A minibinder against a phage protein, one side chain at a time

The target was a phage protein, or possibly one domain of it. Its binding site consisted of a leucine-rich helical surface together with nearby strand and loop residues, including two phenylalanines.

Target sequence: MMAKEIINNTERFILVQIDKEGTERVVYQDFTGSFTTSDSASYAQDFKSEENAKKIAETLNLLYQLTGNQNGVKVVKEVVDRTDLSSDKSVDSETM

Starting binder, 83 residues: SLIRELFLESIEDLTAKMSKDAKNVVGNMIIDNFGDLEKKIIKRAGGAKTRKELKQAAIDVIKEYLSSETVQNEVVRRLIALN

This is the structural model for those sequences.
């Protein structure tokens, strides 16, 4: 078991639903285990791989086509970089 | 029965472009609900006079089932569970 790192650079593969007005909502699993959407990007579920995200998005887009739903789903790669700013990079707080 | 035959044909027609996993998930969900969907096909068909009209009723009923948020959410849940 490895320790979790928060101060890191991470990637997630998320799904973004786009309605006919262009409104973007992320796909996530709510507390009941049901999948739904939110306009808050922080809710987005990580689908773990590009391949998994694409498979799900393709299936959803086919279902939308079949049922006349004008929504679409895009696969999005989210990159988050968390940098430690408490480190002293200047000479004013330590000797070089 | 003819309704069951057309129901199974309609599933294949509607899922033809899906991946193998999606076909299995979506197809099985539709099949598992045949009892309820059959009643809706009969009601929708009304006085249908041809095989084509009855098949169209089956297609329309299946599309209505697939259009629900609950069903689409369950498709996603099952696809994730496969991976």
């Amino acid at each position: 078991m490895m320790a979790k790192e928060i101060i890191n650079n991470t990637e997630r593969f998320i799904l973004v639903q786009i309605d006919k007005e262009g409104t973007e909502r992320v796909v996530y699993q709510d507390f009941t285990g049901s999948f739904t959407t939110s306009d808050s990007a922080s809710y987005a579920q990580d689908f773990k791989s590009e391949e998994n995200a694409k498979k799900i998005a393709e299936t959803l887009n086919l279902l939308y086509q079949l049922t006349g739903n004008q929504n679409g789903v895009k696969v999005v790669k989210e990159v988050v970089d968390r940098t430690d700013l408490s480190s002293d990079k200047s000479v004013d707080s330590e000797t070089m | 029965s003819l309704i069951r035959e057309l129901f199974l044909e309609s599933i294949e027609d509607l899922t033809a472009k899906m991946s193998k996993d999606a076909k299995n998930v979506v197809g099985n969900m539709i099949i598992d609900n045949f009892g309820d969907l059959e009643k809706k096909i009969i009601k929708r068909a009304g006085g249908a006079k041809t095989r084509k009209e009855l098949k169209q009723a089956a297609i329309d009923v299946i599309k209505e089932y697939l259009s629900s948020e609950t069903v689409q959410n369950e498709v996603v849940r099952r696809l994730i569970a496969l991976n």

The binder's fourth helix lay across target Phe35, Phe47, Ile56, Thr59, Leu60, Leu63 and Tyr64, while its third helix met target Leu63, Leu66 and Thr67. Earlier stretches of the binder added packing and a salt bridge from its Asp21 to target Lys55.

All structures and outcomes here came from comparing computer predictions, and none was measured. Each mutant carried one change to the binder and was compared with the working design, the best design up to that point.

Changing leucine 79 to serine gave a loss in predicted binding relative to the starting design. In the fourth helix, Leu79 had rested against target Ile56 and Thr59, whereas serine reached only Ile56. Among other shifts, binder Val76 also lost touch with Ile56. A small polar side chain probably covered this nonpolar patch too poorly, and leucine was retained.

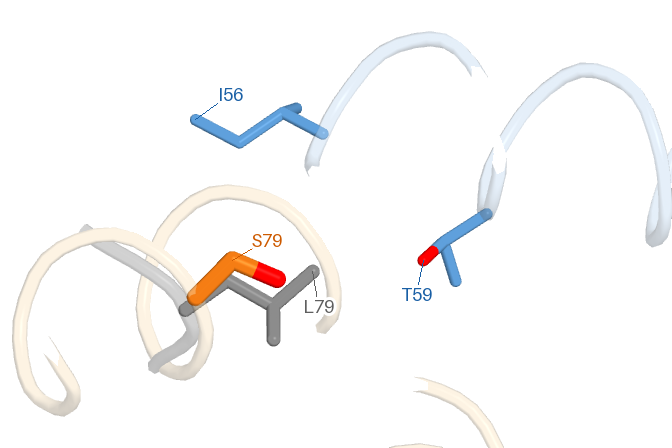
Binder leucine 79 to serine beside target Ile56 and Thr59, with the old side chain gray, the new one orange and target residues blue. Each close-up shows one of several predicted models, with close polar atoms joined by dashes; a bond that most other predictions lack is treated as absent in the text.

Following the change of methionine 18 to tyrosine, the complex was predicted to be less stable. This loop residue exchanged its contact with target Leu63 for one with Leu62, while binder Gln72 left target Tyr64 and binder Asn73 picked up target Ser34. A rigid ring may have been unable to settle where flexible methionine had, so methionine stayed.

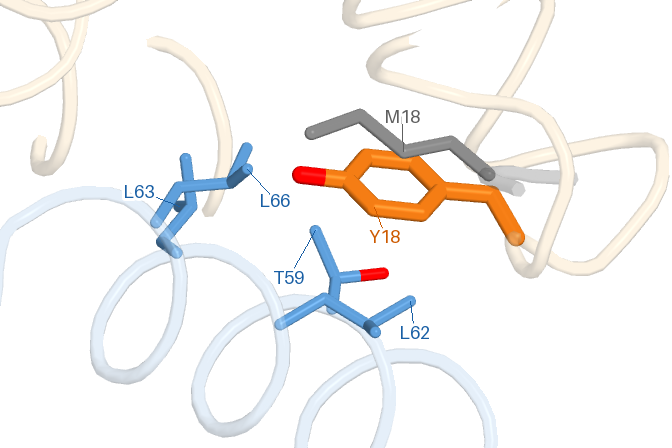
Binder methionine 18 to tyrosine, with target Thr59, Leu62, Leu63 and Leu66.

Asparagine 73 to histidine, in the fourth helix, was neutral for predicted affinity. Like asparagine, histidine lay against target Phe35 and hydrogen-bonded to its backbone, and it also reached target Thr36. The extra contact brought no evident benefit, and the change was not kept.

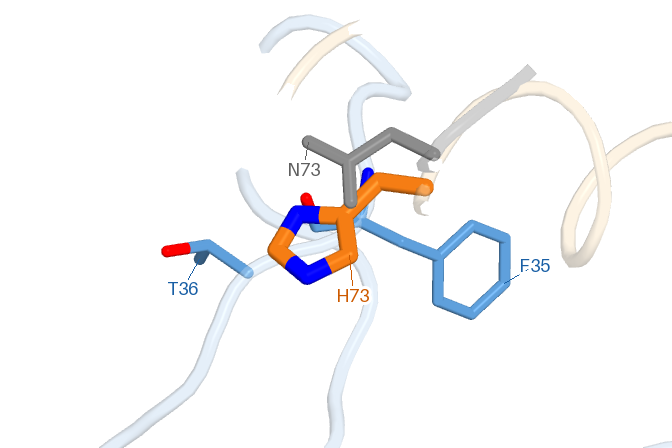
Binder asparagine 73 to histidine, with target Phe35 and Thr36.

The valine 75 to tyrosine mutant fell far short of the working design in computed binding. Val75, in the fourth helix, had sat against target Leu63. Tyrosine instead met target Thr59 and Leu60 and hydrogen-bonded to Thr59, while binder Leu79 lost its own contact with that threonine. The large ring probably disturbed a close fit, at a cost the new hydrogen bond could not repay.

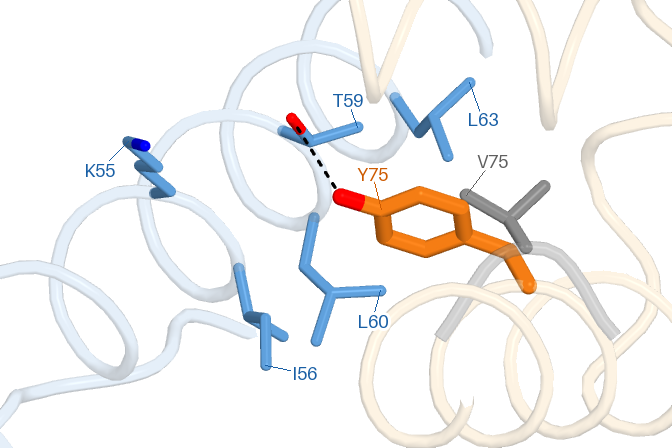
Binder valine 75 to tyrosine, with target Lys55, Ile56, Thr59, Leu60 and Leu63.

After valine 75 was changed to isoleucine, the binder was expected to bind about as strongly as before. Isoleucine only grazed target Thr59 and Leu63, and binder Gln72 lost contact with target Tyr64. Set beside tyrosine, this suggested that the position had room for a slightly larger aliphatic group, though not for a bulky ring. Valine remained.

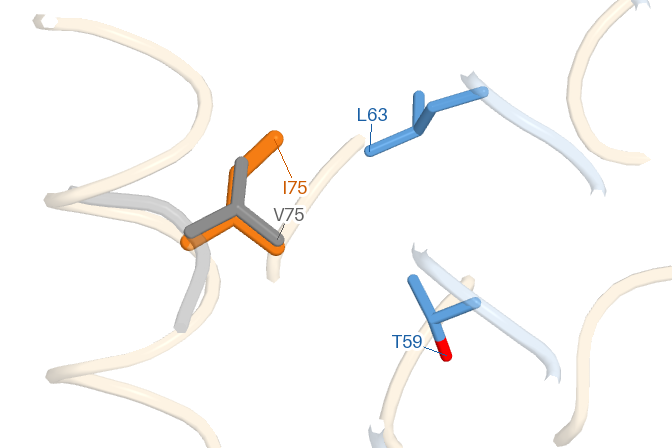
Binder valine 75 to isoleucine, with target Thr59 and Leu63.

For asparagine 83 to tyrosine, predicted binding came out level with the working design. At the binder's C terminus, asparagine had hardly reached target Asn52, whereas tyrosine lay against Asn52, Lys55 and Ile56. The contacts did not explain the lack of gain, although a chain end may be too mobile to profit from them. The change was set aside.

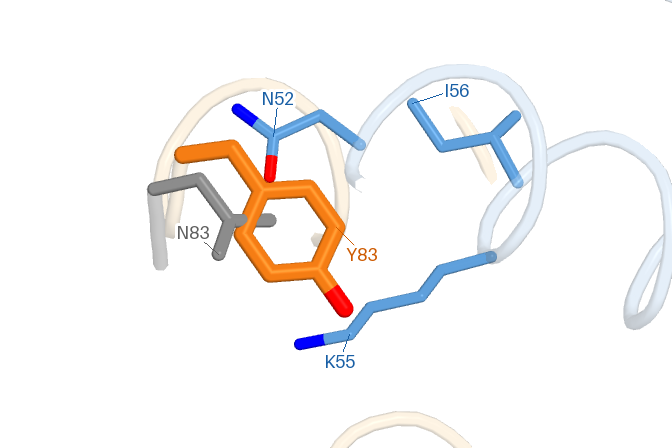
Binder asparagine 83 to tyrosine, with target Asn52, Lys55 and Ile56.

With the binder's leucine 66 changed to histidine, the modelled complex was much less stable. Both side chains reached from the third helix to target Leu63, so the contact partner alone did not account for the drop. The likelier cause was chemical: histidine's flat, polar ring is costly to bury against a leucine, whose side chain offers no hydrogen bonds.

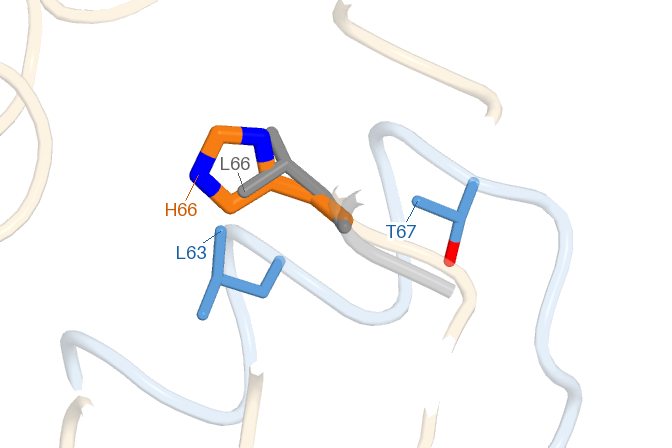
Binder leucine 66 to histidine, with target Leu63 and Thr67.

Arginine 77 to tryptophan made little difference to computed affinity. From the fourth helix, arginine had touched target Gly33. Tryptophan hydrogen-bonded to that glycine's backbone and leaned on target Gln29 and Phe35. This part of the site seemed to accept very different long side chains, and arginine was left in place.

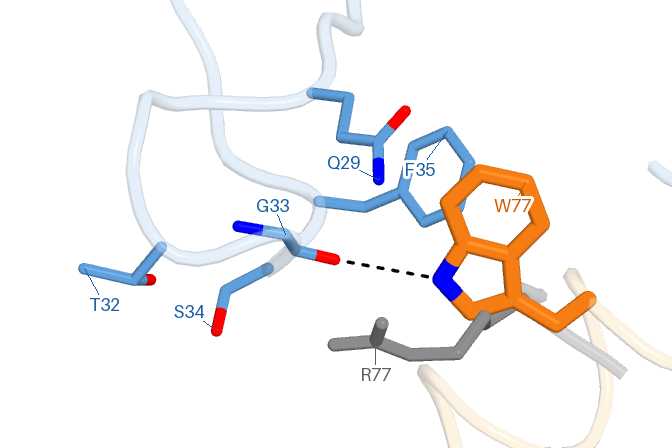
Binder arginine 77 to tryptophan, with target Gln29, Thr32, Gly33, Ser34 and Phe35.

The serine 67 to alanine mutant outperformed the working design in predicted binding. Either residue, in the third helix, sat against target Thr67, so the contacts offered no explanation. Alanine favors a helix more than serine does and has no hydroxyl to strip of water on binding, either of which could have helped. Ala67 was carried forward.

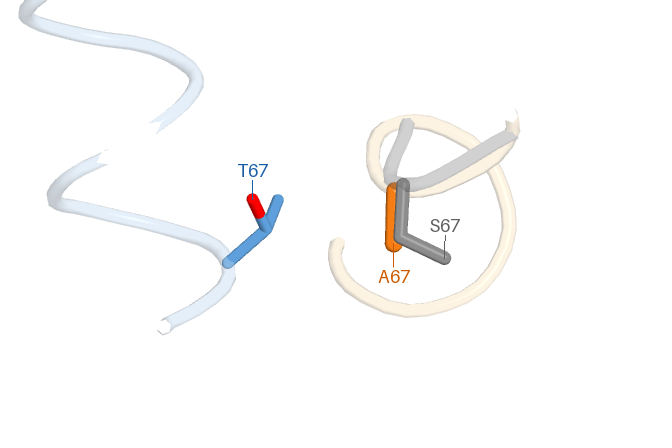
Binder serine 67 to alanine, with target Thr67.

Following the change of asparagine 73 to serine, the binder was predicted to bind more strongly than the Ala67 design. Serine preserved both the packing against target Phe35 and the hydrogen bond to its backbone, although binder Met18 and Gln72 lost contact with target Leu63 and Tyr64, respectively. Perhaps serine made the bond with less side-chain motion to restrain than asparagine or histidine. Ser73 joined the working design.

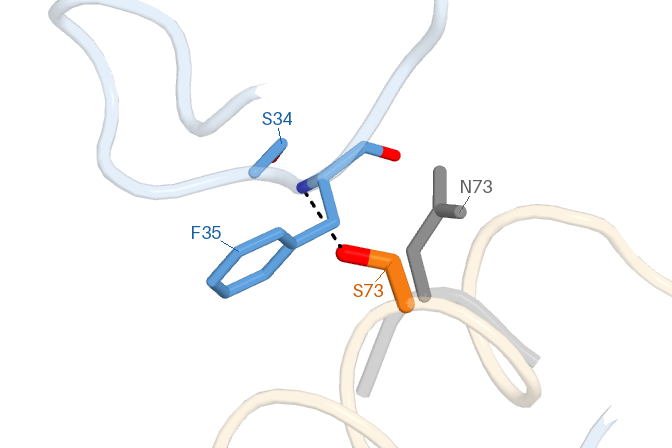
Binder asparagine 73 to serine, with target Ser34 and Phe35.

When valine 76 was changed to isoleucine, computed binding was on a par with this new working design. Both residues fitted from the fourth helix among target Phe35, Ile56 and Leu60, while binder Gln72, by now resting on target Leu63, lost that contact. The hydrophobic cluster apparently accommodated an extra carbon without rewarding it, so valine stayed.

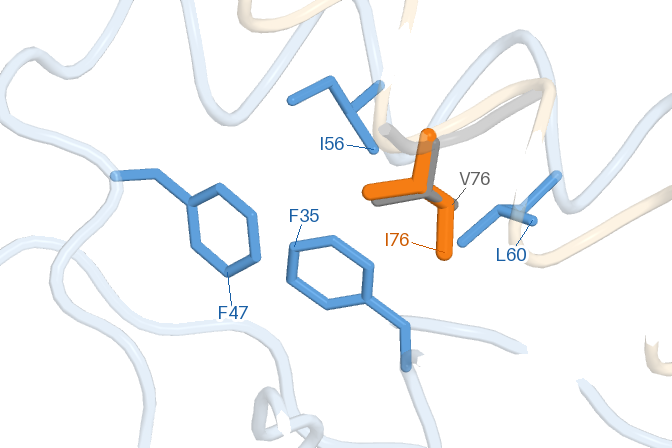
Binder valine 76 to isoleucine, with target Phe35, Phe47, Ile56 and Leu60.

Changing the binder's leucine 66 to arginine left the predicted complex far less stable. Leucine had lain against target Leu63, but the mutant could not be placed reliably on the target, so its contacts were unknown. As with histidine, a plausible reading was that a polar group, here also charged, suited this hydrophobic spot poorly.

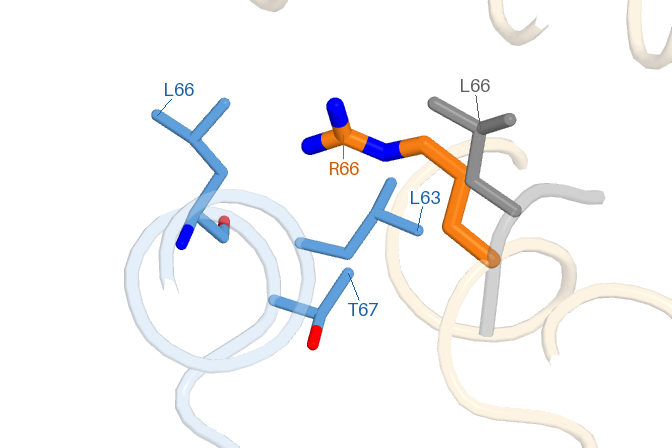
Binder leucine 66 to arginine, with target Leu63, Leu66 and Thr67.

Valine 76 to glycine sharply reduced predicted affinity. Of valine's packing against target Phe35, Ile56 and Leu60, only a faint touch on Phe35 survived. New contacts from binder Gln72 to target Tyr64 and Thr67, and from binder Ile80 to target Gln29, did not compensate. Glycine probably left a cavity in the interface and may also have loosened the helix.

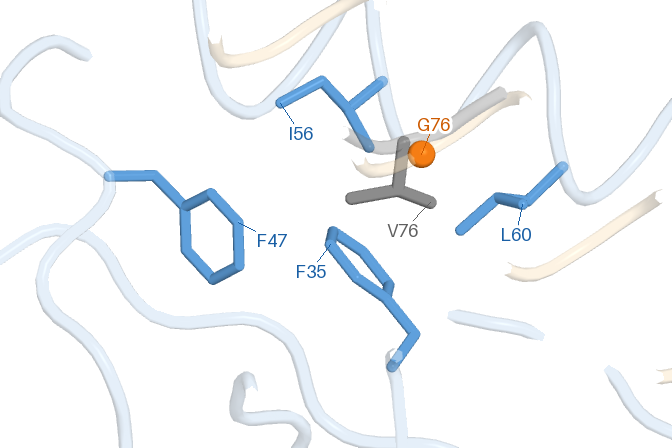
Binder valine 76 to glycine, with target Phe35, Phe47, Ile56 and Leu60.

The glutamine 72 to methionine mutant roughly matched the working design in modelled binding. Early in the fourth helix, methionine kept glutamine's contact with target Leu63 and added Tyr64, while binder Met18 regained Leu63. A nonpolar side chain looked well suited to these neighbors, and the contacts did not reveal why it gained nothing. Glutamine was retained.

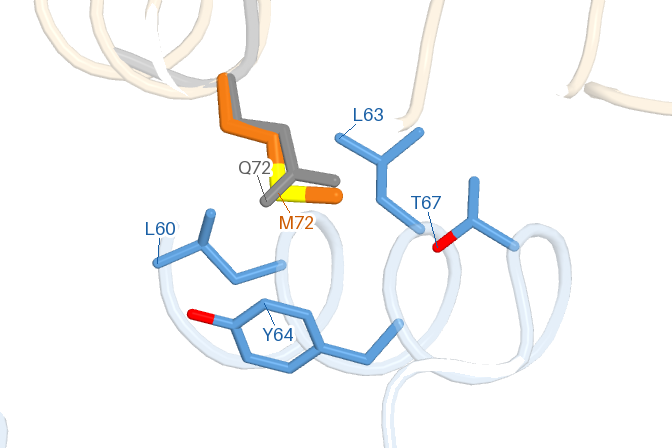
Binder glutamine 72 to methionine, with target Leu60, Leu63, Tyr64 and Thr67.

After lysine 17 was changed to valine, the binder was expected to hold the target about as tightly as before. This loop position touched target Leu62 in both cases, though binder Gln72 slipped off target Leu63. Lysine was probably contributing through its hydrocarbon stem, a role valine could also fill. The change was not adopted.

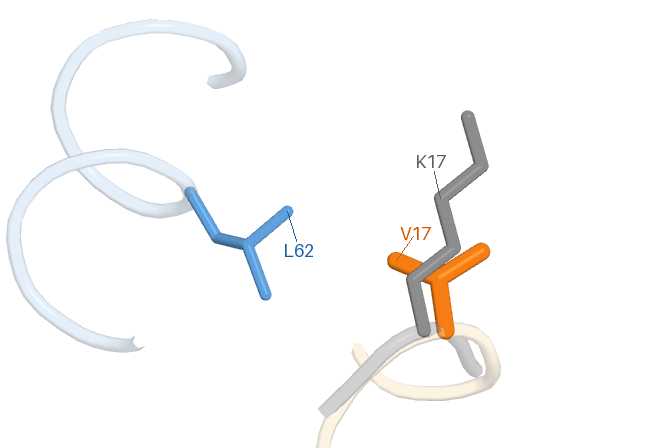
Binder lysine 17 to valine, with target Leu62.

For the binder's leucine 66 to alanine, the result was a loss of predicted binding. Alanine only brushed target Leu63 and Thr67, and binder Met18 gained contact with Leu63 as Gln72 lost it. The penalty was smaller than with histidine or arginine, suggesting that removing nonpolar bulk here was harmful and substituting a large polar group more so. Leucine stayed.

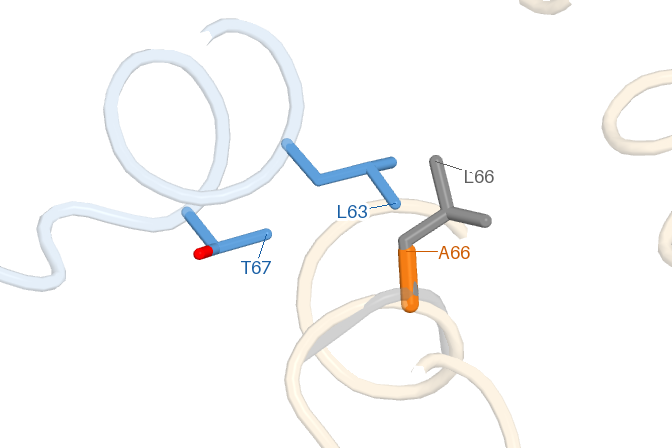
Binder leucine 66 to alanine, with target Leu63 and Thr67.

Serine 19 to alanine was a neutral change for computed affinity. The loop serine had only skimmed target Lys55, and alanine made no lasting contact, while binder Met18 again replaced Gln72 against target Leu63. The hydroxyl seemed to contribute little, and the working design was left as it was.

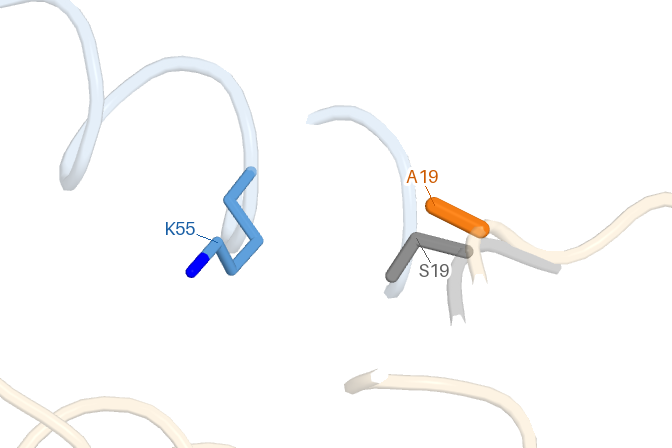
Binder serine 19 to alanine, with target Lys55.

Predicted binding of the threonine 70 to lysine mutant paralleled that of the working design. Although this position belonged to the fourth helix, neither residue engaged the target consistently. The added length and charge presumably went into solvent, and threonine was kept.

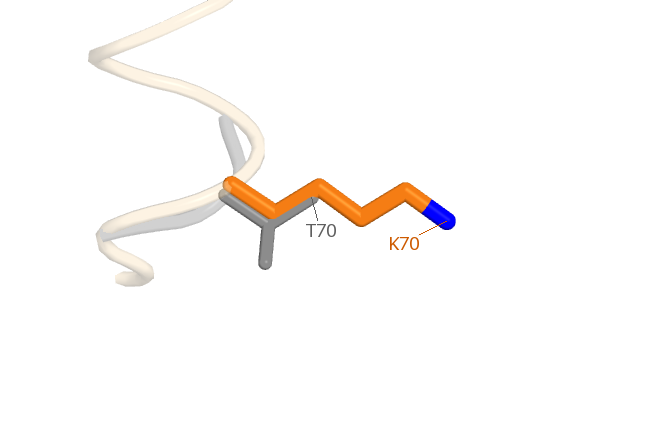
Binder threonine 70 to lysine, with no target residue near enough to be drawn.

Following the change of isoleucine 80 to phenylalanine, the binder was predicted to bind more strongly. Near the end of the fourth helix, isoleucine had touched target Phe35, Phe47 and Ile56. Phenylalanine lay instead along target loop residues Gln45, Phe47 and Lys48, and binder Val76 gained a contact with Phe47. The broad ring probably covered this loop better while pairing with its aromatic side chain. Phe80 was kept.

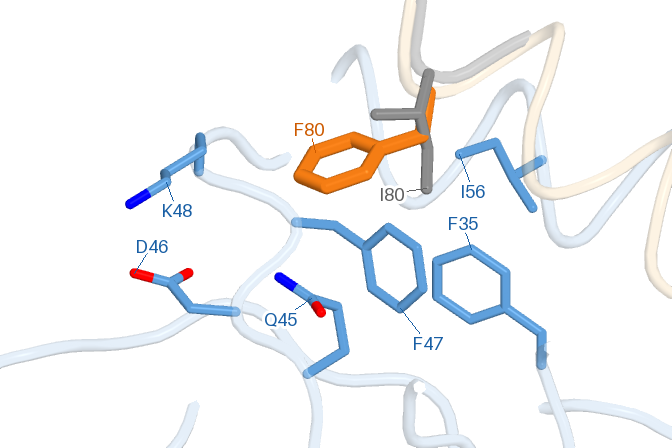
Binder isoleucine 80 to phenylalanine, with target Phe35, Gln45, Asp46, Phe47, Lys48 and Ile56.

The best design of the series thus combined serine 67 to alanine, asparagine 73 to serine and isoleucine 80 to phenylalanine. Its predicted binding ranked far above that of the starting design, and its interface was modelled with confidence.

Final binder: SLIRELFLESIEDLTAKMSKDAKNVVGNMIIDNFGDLEKKIIKRAGGAKTRKELKQAAIDVIKEYLASETVQSEVVRRLFALN

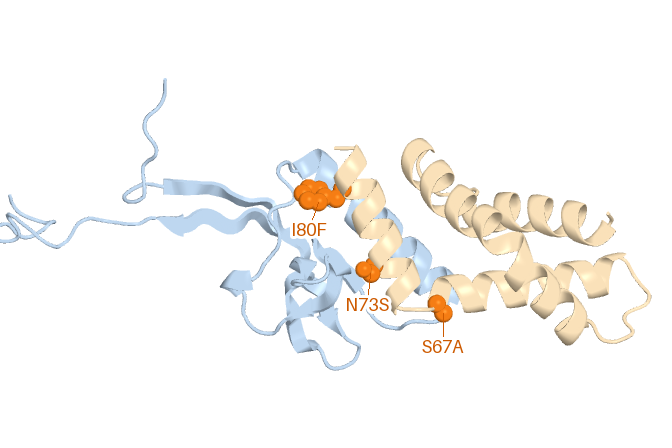
The whole final complex, with the target pale blue, the binder pale orange and the side chains that differ from the start as orange spheres.

For this target, the predictions favored a closely fitted aliphatic core: binder Leu66 and Val75 against target Leu63, binder Val76 among target Phe35, Phe47, Ile56 and Leu60, and binder Leu79 against target Ile56 and Thr59. Isoleucine was an acceptable substitute for either valine. Around that core they favored alanine at binder position 67, a small hydrogen-bonding serine at 73 facing the backbone of target Phe35, phenylalanine at 80 against the target loop around Phe47, and flexible methionine over tyrosine at 18.

The changes to avoid, by the same predictions, were shrinking the side chains at binder positions 66, 76 or 79, placing polar or charged groups at 66, and forcing a large ring into 75. The substitutions tried at binder positions 17, 19, 70, 72, 77 and 83 made little difference, even when they added contacts. Predicted binding appeared to depend less on touching more of the target than on giving each central position a side chain of suitable size and polarity.